# Side-chain replacements in a nanobody against a Leptospira PilZ protein

An aspartate on a helix, with leucines nearby, marks this site on a PilZ domain-containing protein from Leptospira. Beside the helix lie a glycine-rich loop and its flanking strands.

The target sequence, possibly one domain of the protein, is: MHYNRIPNTVTVYWSKLADQSLRLAENILKGLLHRTDSPIEPGTVLELKLGTISLSGGIQIPVKVIRCKKISEAEYDLYLNYTERDFNKIQEIEDLIRDLS

The starting binder, a 116-residue nanobody, is: QVQLVESGGGLVQPGGRLRLSCAASGFTSAIRIMQWYRQSPGTERELVAAIIIGLGNPDYGDSVKGRFTISRDNAKTTVYLEMNSLKPEDTATYYCSAIAGKTQYWGRGTQVTVSS

This is the structural model for those sequences.
Amino acid sequence: MHYNRIPNTVTVYWSKLADQSLRLAENILKGLLHRTDSPIEPGTVLELKLGTISLSGGIQIPVKVIRCKKISEAEYDLYLNYTERDFNKIQEIEDLIRDLS
Amino acid sequence: QVQLVESGGGLVQPGGRLRLSCAASGFTSAIRIMQWYRQSPGTERELVAAIIIGLGNPDYGDSVKGRFTISRDNAKTTVYLEMNSLKPEDTATYYCSAIAGKTQYWGRGTQVTVSS
Repeated sequence: MHYNRIPNTVTVYWSKLADQSLRLAENILKGLLHRTDSPIEPGTVLELKLGTISLSGGIQIPVKVIRCKKISEAEYDLYLNYTERDFNKIQEIEDLIRDLS
Repeated sequence: QVQLVESGGGLVQPGGRLRLSCAASGFTSAIRIMQWYRQSPGTERELVAAIIIGLGNPDYGDSVKGRFTISRDNAKTTVYLEMNSLKPEDTATYYCSAIAGKTQYWGRGTQVTVSS
């Protein structure tokens, strides 16, 4: 697995996805790394929204928290794996992260 | 050299319509985010509209939602702001902005004045 950190030029929002039974995407060896100020339980499925600034637009994709690593006080790294839903968006998101990094 | 050049500003009556253009040139990194900001004297610069190129829906500030539309011409790396039902409070200098790589670039602005 290779995790790319979501760059600060992208605003990240998330909420708990209603469908917590959503399975991981098979044969995807890429994931996302995002720093947050509070922990999230591993196994939690999130609707991850990648937007511009604080506006409500952007792109959404479901991800699963595989690991939540405490870095320091109020600093956690979330290891996020793609799921089987919205599979067609994965390459575009990875290209976006690359082009903004 | 990187340039963002706005055009299309001017004087228009309330209820009127304007179309702003922003032409991008000289970029060596892919532009992934295009934005329109505005600022009137005595206020903070306000994000009006944004688009992630290749992904996502356009996004708008609450004060312009339903009246303004951001769009782009892929062939020329040009972004537009179609402004309808203009109000006096839309009077401002409008700035184009682009994000490529880790850098945010700015145009020089174009004036929009909505007045009788």

All structures and binding effects here are inferred by computation, and none is measured. Numbering runs sequentially along each chain and follows no antibody scheme.

At the start, binder R32 in CDR1 forms a salt bridge with target D99. In CDR2, binder I52 and L55 rest against target L96, while binder N57 and D59 meet the target's loop.

## G54R

How does G54R affect recognition of the target? Predicted recognition suffers greatly. Binder G54, in CDR2, only grazes target E92. Arginine could in principle pair with that glutamate, yet the design has no reliable binding position. The contacts do not explain why.

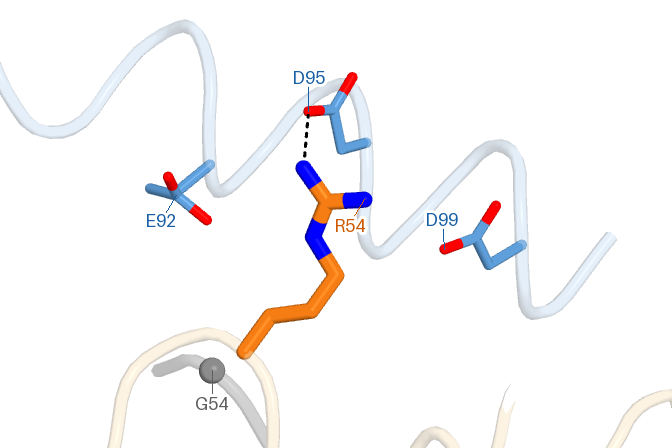
G54R near target E92, D95 and D99, with the old side chain gray, the new one orange and target residues blue. The close-ups each come from a single predicted structure, whose polar contacts are dashed; some don't hold up in repeat predictions, and the text doesn't count them.

## R32L

Would R32L be worth keeping? No, predicted binding declines steeply. Binder R32 lies against target L96, D99 and L100 and pairs its charge with D99. Leucine could suit the neighbouring leucines but cannot form a salt bridge, which may be why no convincing complex emerges.

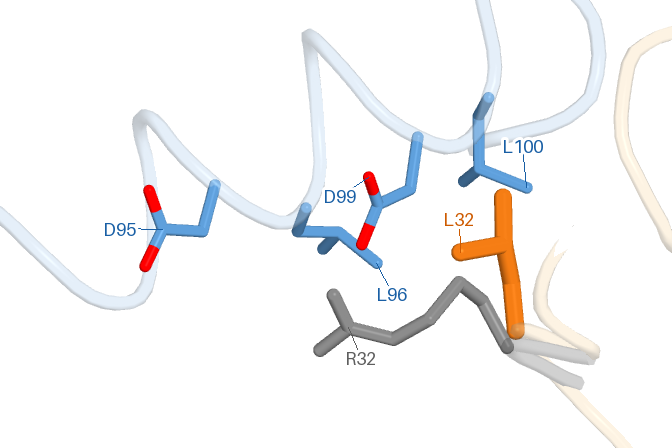
R32L laid onto the earlier design's pose, with target D95, L96, D99 and L100.

## R32E

Can R32E be regarded as beneficial for engaging the target? No, it is predicted to be highly detrimental. Glutamate puts a negative charge where binder R32 pairs with target D99, and the binder's placement becomes uncertain. Repulsion from the acidic helix plausibly compounds the loss of the bridge.

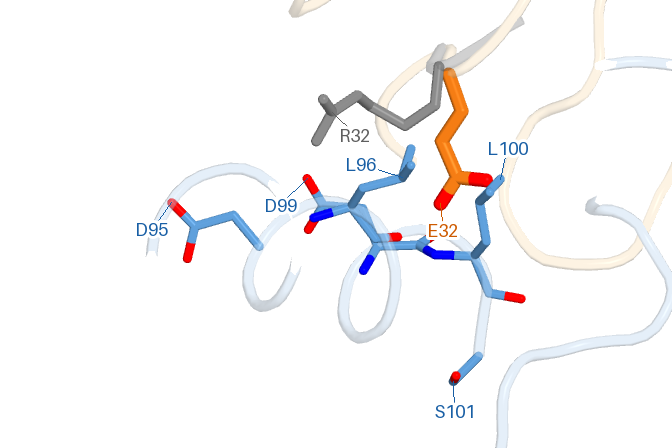
R32E laid onto the earlier design's pose, with target D95, L96, D99, L100 and S101.

## G54I

Does G54I improve, impair or maintain binding? It is expected to impair binding severely. The glycine's light touch on target E92 gives way to an unsettled complex. Since arginine also fails here, the starting arrangement may have little room at binder position 54, or may need glycine's flexibility.

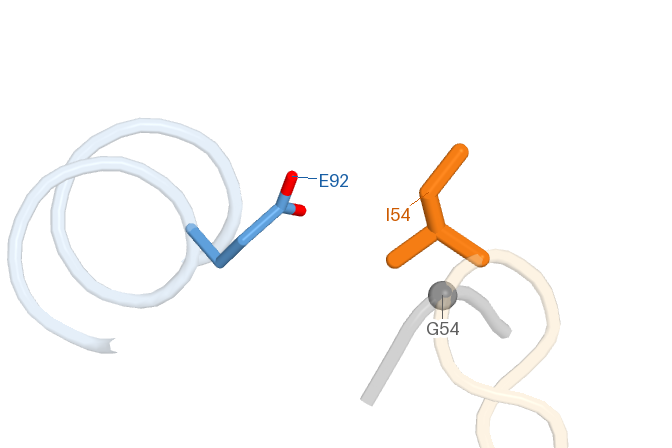
G54I laid onto the earlier design's pose, with target E92.

## G54R+P58T+D59L+G101Q

What does G54R+P58T+D59L+G101Q do to recognition? Predicted recognition improves, and all four replacements are carried forward in the best design so far.

The binder shifts on the target. In CDR2, where its D59 rested on target G57, its L59 covers target L55, G57 and G58, an uncharged patch that should suit leucine better. Binder R54 now leans on target E92, and binder T58 skims the loop. In CDR3, Q101 gives up the glycine's backbone hydrogen bond to target D99.

Binder R32 gains a salt bridge with target D95, though it leaves L100 and approaches the like-charged R98. Binder L47 and A50 lose their contacts with target I53 and T52, respectively. This design isolates no single replacement, but it shows that G54R, harmful alone, can belong to a favourable combination.

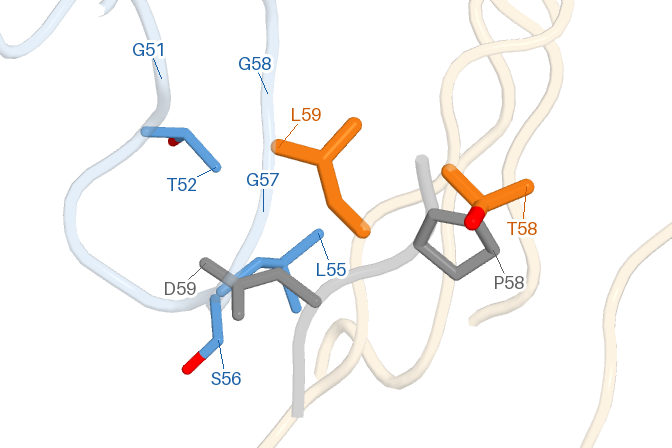
D59L and P58T with target G51, T52, L55, S56, G57 and G58.

## R32K+L59I

If R32K+L59I were adopted, would it be worth keeping? No, computed binding falls far below the best design so far. Before the change, binder R32 bridges target D95 and D99 while binder L59 covers the loop; afterwards, no dependable arrangement appears. Lysine lacks arginine's broad hydrogen-bonding group, and isoleucine branches closer to the backbone than leucine. Either difference could be responsible.

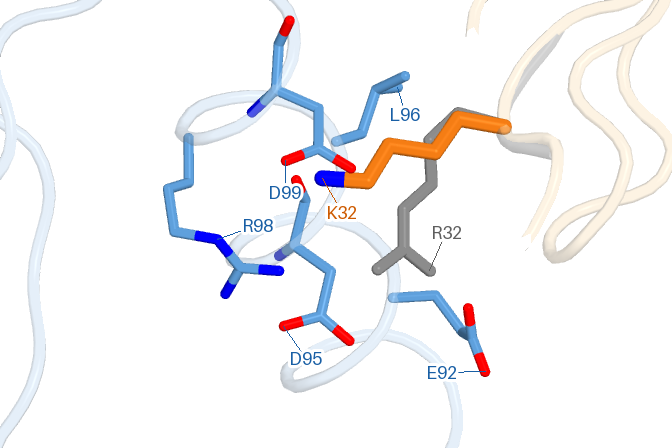
R32K laid onto the earlier design's pose, with target E92, D95, L96, R98 and D99.

## N57S+T58P+I99L+Q101R

Is N57S+T58P+I99L+Q101R beneficial for engagement? No, it is predicted to be detrimental, and it is not kept.

Binder N57 hydrogen-bonds to the backbone of target G58 and sits against G58 and I59. The shorter serine hardly reaches them, although binder P58 gains a backbone hydrogen bond to G58. In CDR3, L99 loses the isoleucine's contact with target L100, and R101 stays at the fringe of target D99. Binder I33 also leaves target L100, while binder K102 trades its backbone bond with target D99 for a bond to S101. Losing asparagine's grip is one plausible cause among several.

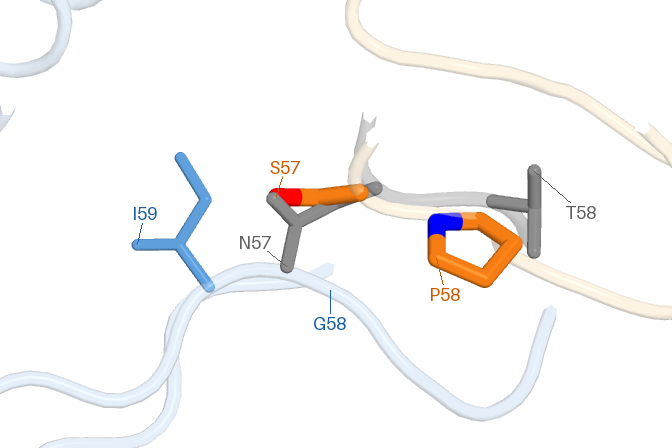
N57S and T58P with target G58 and I59.

## L55A

Is binder L55A likely to improve, impair or maintain binding? The prediction is a large impairment. This CDR2 leucine nestles against target I59, K89 and E92, between strand and helix. Alanine's methyl group probably cannot fill that space, and the design finds no secure position.

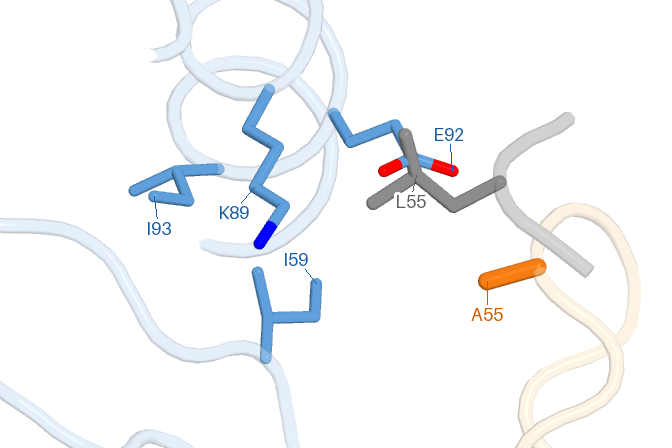
Binder L55A with target I59, K89, E92 and I93.

## L59D

How well does the binder recognise the target with L59D? Modelled recognition suffers badly. Restoring the original aspartate removes the leucine covering target L55, G57 and G58, and the fit becomes unreliable. This single replacement shows that the best design so far depends on binder L59, probably because its shifted pose favours a nonpolar group there over a carboxylate that must shed water.

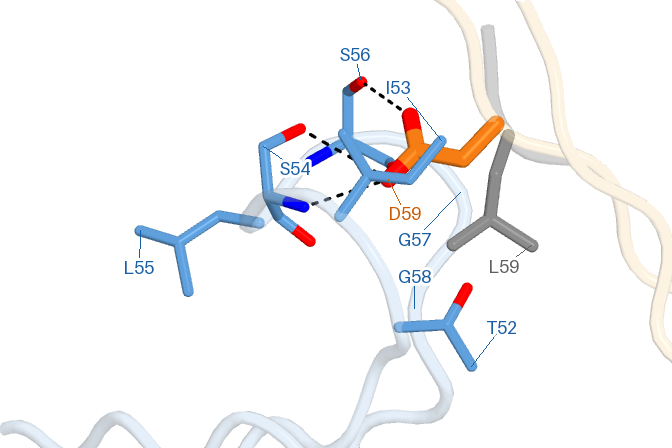
L59D with target T52, I53, S54, L55, S56, G57 and G58.

## I99L

Would I99L alone be worth adopting? Yes, predicted binding improves, and this becomes the best design so far. Both side chains at binder position 99 touch target L100. Meanwhile, binder I33 loses contact with L100, and binder K102 loses its backbone bond to target D99.

Leucine's shape may fit better, but the contacts do not explain the gain. The earlier setback involving I99L therefore seems to arise from the accompanying replacements or their combination with it.

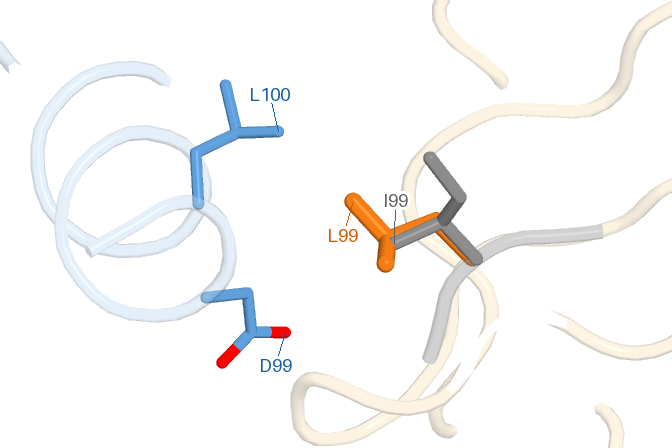
I99L with target D99 and L100.

## I33F+N57D+L59D+L99F

Does I33F+N57D+L59D+L99F benefit engagement? No, it is computed to be strongly detrimental. Binder I33 and L99 touch target L96 and L100, respectively, where phenylalanines might crowd the helix. Binder N57 and L59 face the uncharged loop, where aspartates would lack a complementary charge. No trustworthy complex results, and since L59D is damaging alone, the other replacements cannot be judged separately.

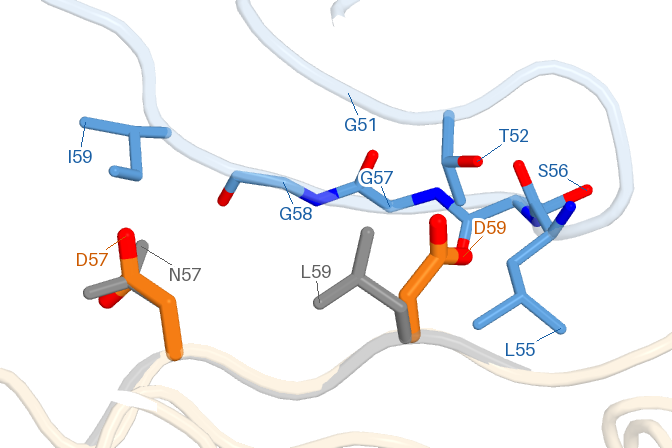
L59D and N57D laid onto the earlier design's pose, with target G51, T52, L55, S56, G57, G58 and I59.

## L55Y+L59M+L99F+Q101Y

Should L55Y+L59M+L99F+Q101Y improve, impair or maintain binding? It is expected to impair binding greatly. The binder gives up leucines that fit against the target's strand, loop and helix, along with a glutamine that scarcely meets target D99, and its placement becomes doubtful. Aromatic rings may be too bulky, or methionine too flexible, but the effects cannot be separated.

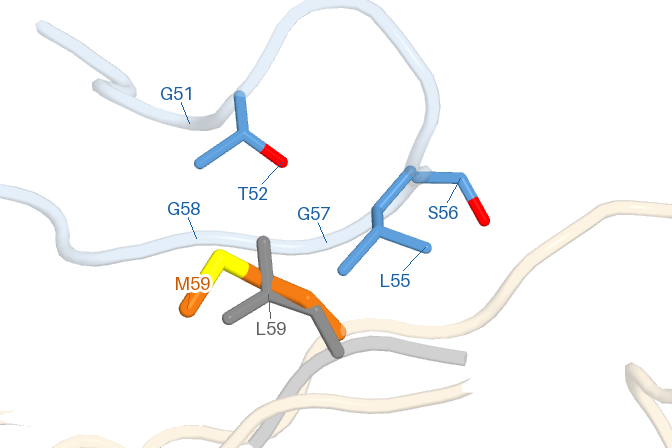
L59M with target G51, T52, L55, S56, G57 and G58.

## R54G+L59D

What is the effect of R54G+L59D on recognition? Predicted recognition drops sharply. In the best design so far, binder R54 forms a salt bridge with target E92. Glycine removes that pairing while aspartate displaces the leucine on the target's loop, leaving no clear binding mode. L59D could account for the decline by itself, so the bridge's value remains unknown.

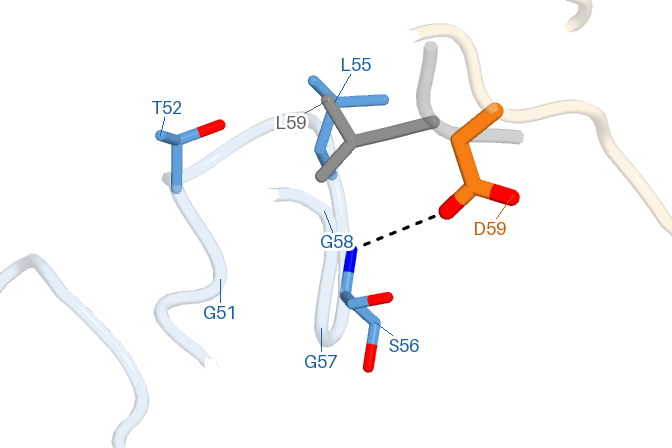
L59D with target G51, T52, L55, S56, G57 and G58.

## L59D+Q101R

Is L59D+Q101R worth keeping? No, modelled binding declines heavily. Binder Q101 only brushes target D99, and arginine might be imagined to pair with that acid. The binder has no assured position, however, so any such attraction apparently cannot offset losing its L59 from the target's loop.

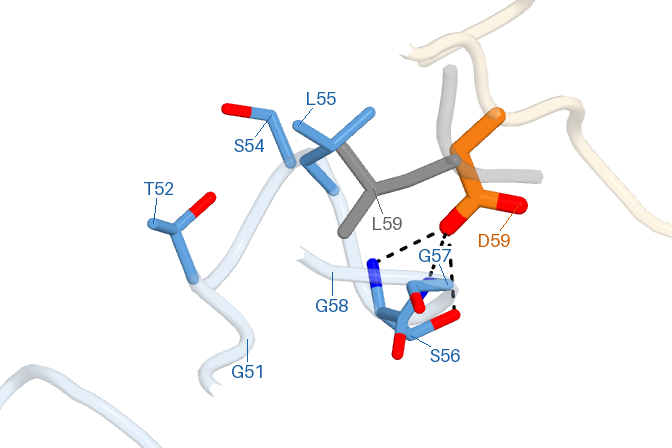
L59D with target G51, T52, S54, L55, S56, G57 and G58.

## I33L+A50V

Can I33L+A50V be considered beneficial for engagement? Yes, it is predicted to be beneficial, and both replacements are kept. Binder L33, in CDR1, retains isoleucine's contact with target L96. Binder V50, in CDR2, touches target L55 only lightly, as alanine does.

The new contacts appear elsewhere: binder L59 reaches target G51, binder L99 meets target D99, and binder K102 rests on target R98. These small nonpolar changes may help neighbouring residues settle, although neither can be credited alone.

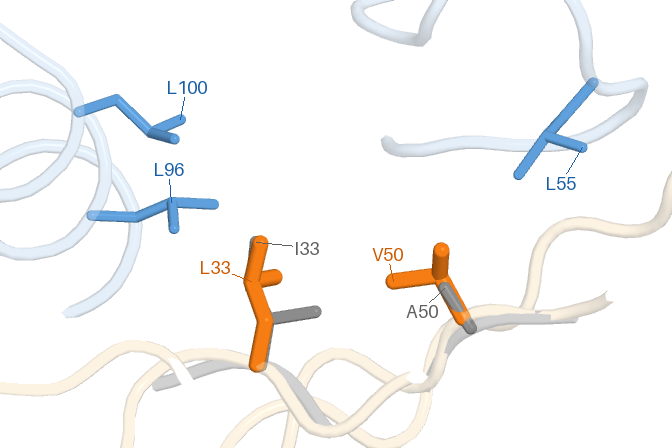
I33L and A50V with target L55, L96 and L100.

## I52R+L99S

Would I52R+L99S improve, impair or maintain binding? It is predicted to impair binding severely, so the best design so far stands. Binder I52, in CDR2, sits against the nonpolar target residues I59 and L96, while binder L99, in CDR3, rests on target D99 and L100. With both replaced, the binder cannot be placed with any certainty. Arginine may force a bulky charge into a hydrophobic patch, and serine may be too small and polar to cover target L100, but neither is tested alone.

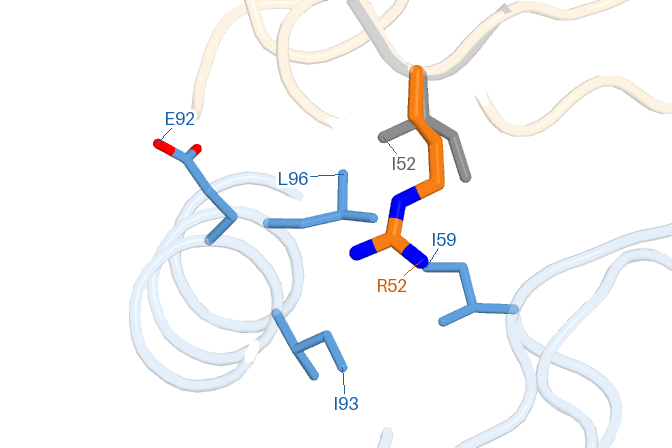
I52R laid onto the earlier design's pose, with target I59, E92, I93 and L96.

## The resulting design

The overall best carries I33L+A50V+G54R+P58T+D59L+I99L+G101Q. It is predicted to bind far better than the start, and its interface is modelled with confidence.

Its sequence is: QVQLVESGGGLVQPGGRLRLSCAASGFTSAIRLMQWYRQSPGTERELVAVIIIRLGNTLYGDSVKGRFTISRDNAKTTVYLEMNSLKPEDTATYYCSALAQKTQYWGRGTQVTVSS

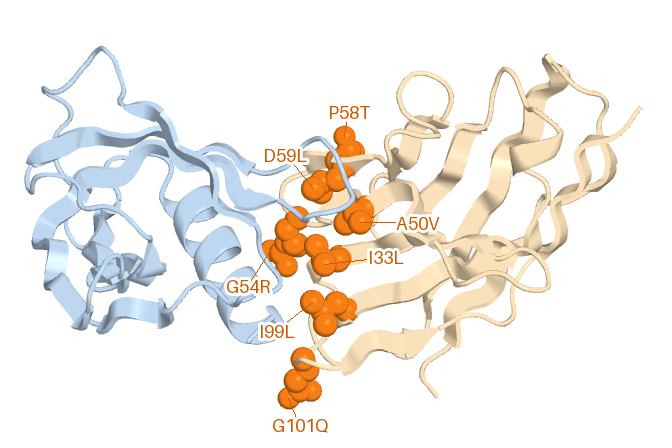
The whole final complex, with the target pale blue, the binder pale orange and side chains that differ from the start as orange spheres.

## What this target wants from a binder

The predictions favour positive charge facing the acidic helix. Binder R32 pairs with target E92, D95 and D99 in the final complex, and every design replacing it fares far worse. Binder R54 also pairs with E92, but succeeds only alongside other replacements.

Around these charges, they favour aliphatic side chains. Binder L55 fits between strand and helix, and binder L59 covers the loop. Binder I52 and L33 meet target L96, while binder L99 meets target L100. Asparagine at binder position 57 supplies a neutral hydrogen bond to the loop's backbone.

The predictions argue against losing the arginine at binder position 32, shrinking 55 to alanine, returning aspartate to 59, or enlarging 54 alone in the starting design. Added aromatic rings, and charged or polar side chains at 52 and 99, also fare poorly, though they are tested only in combinations.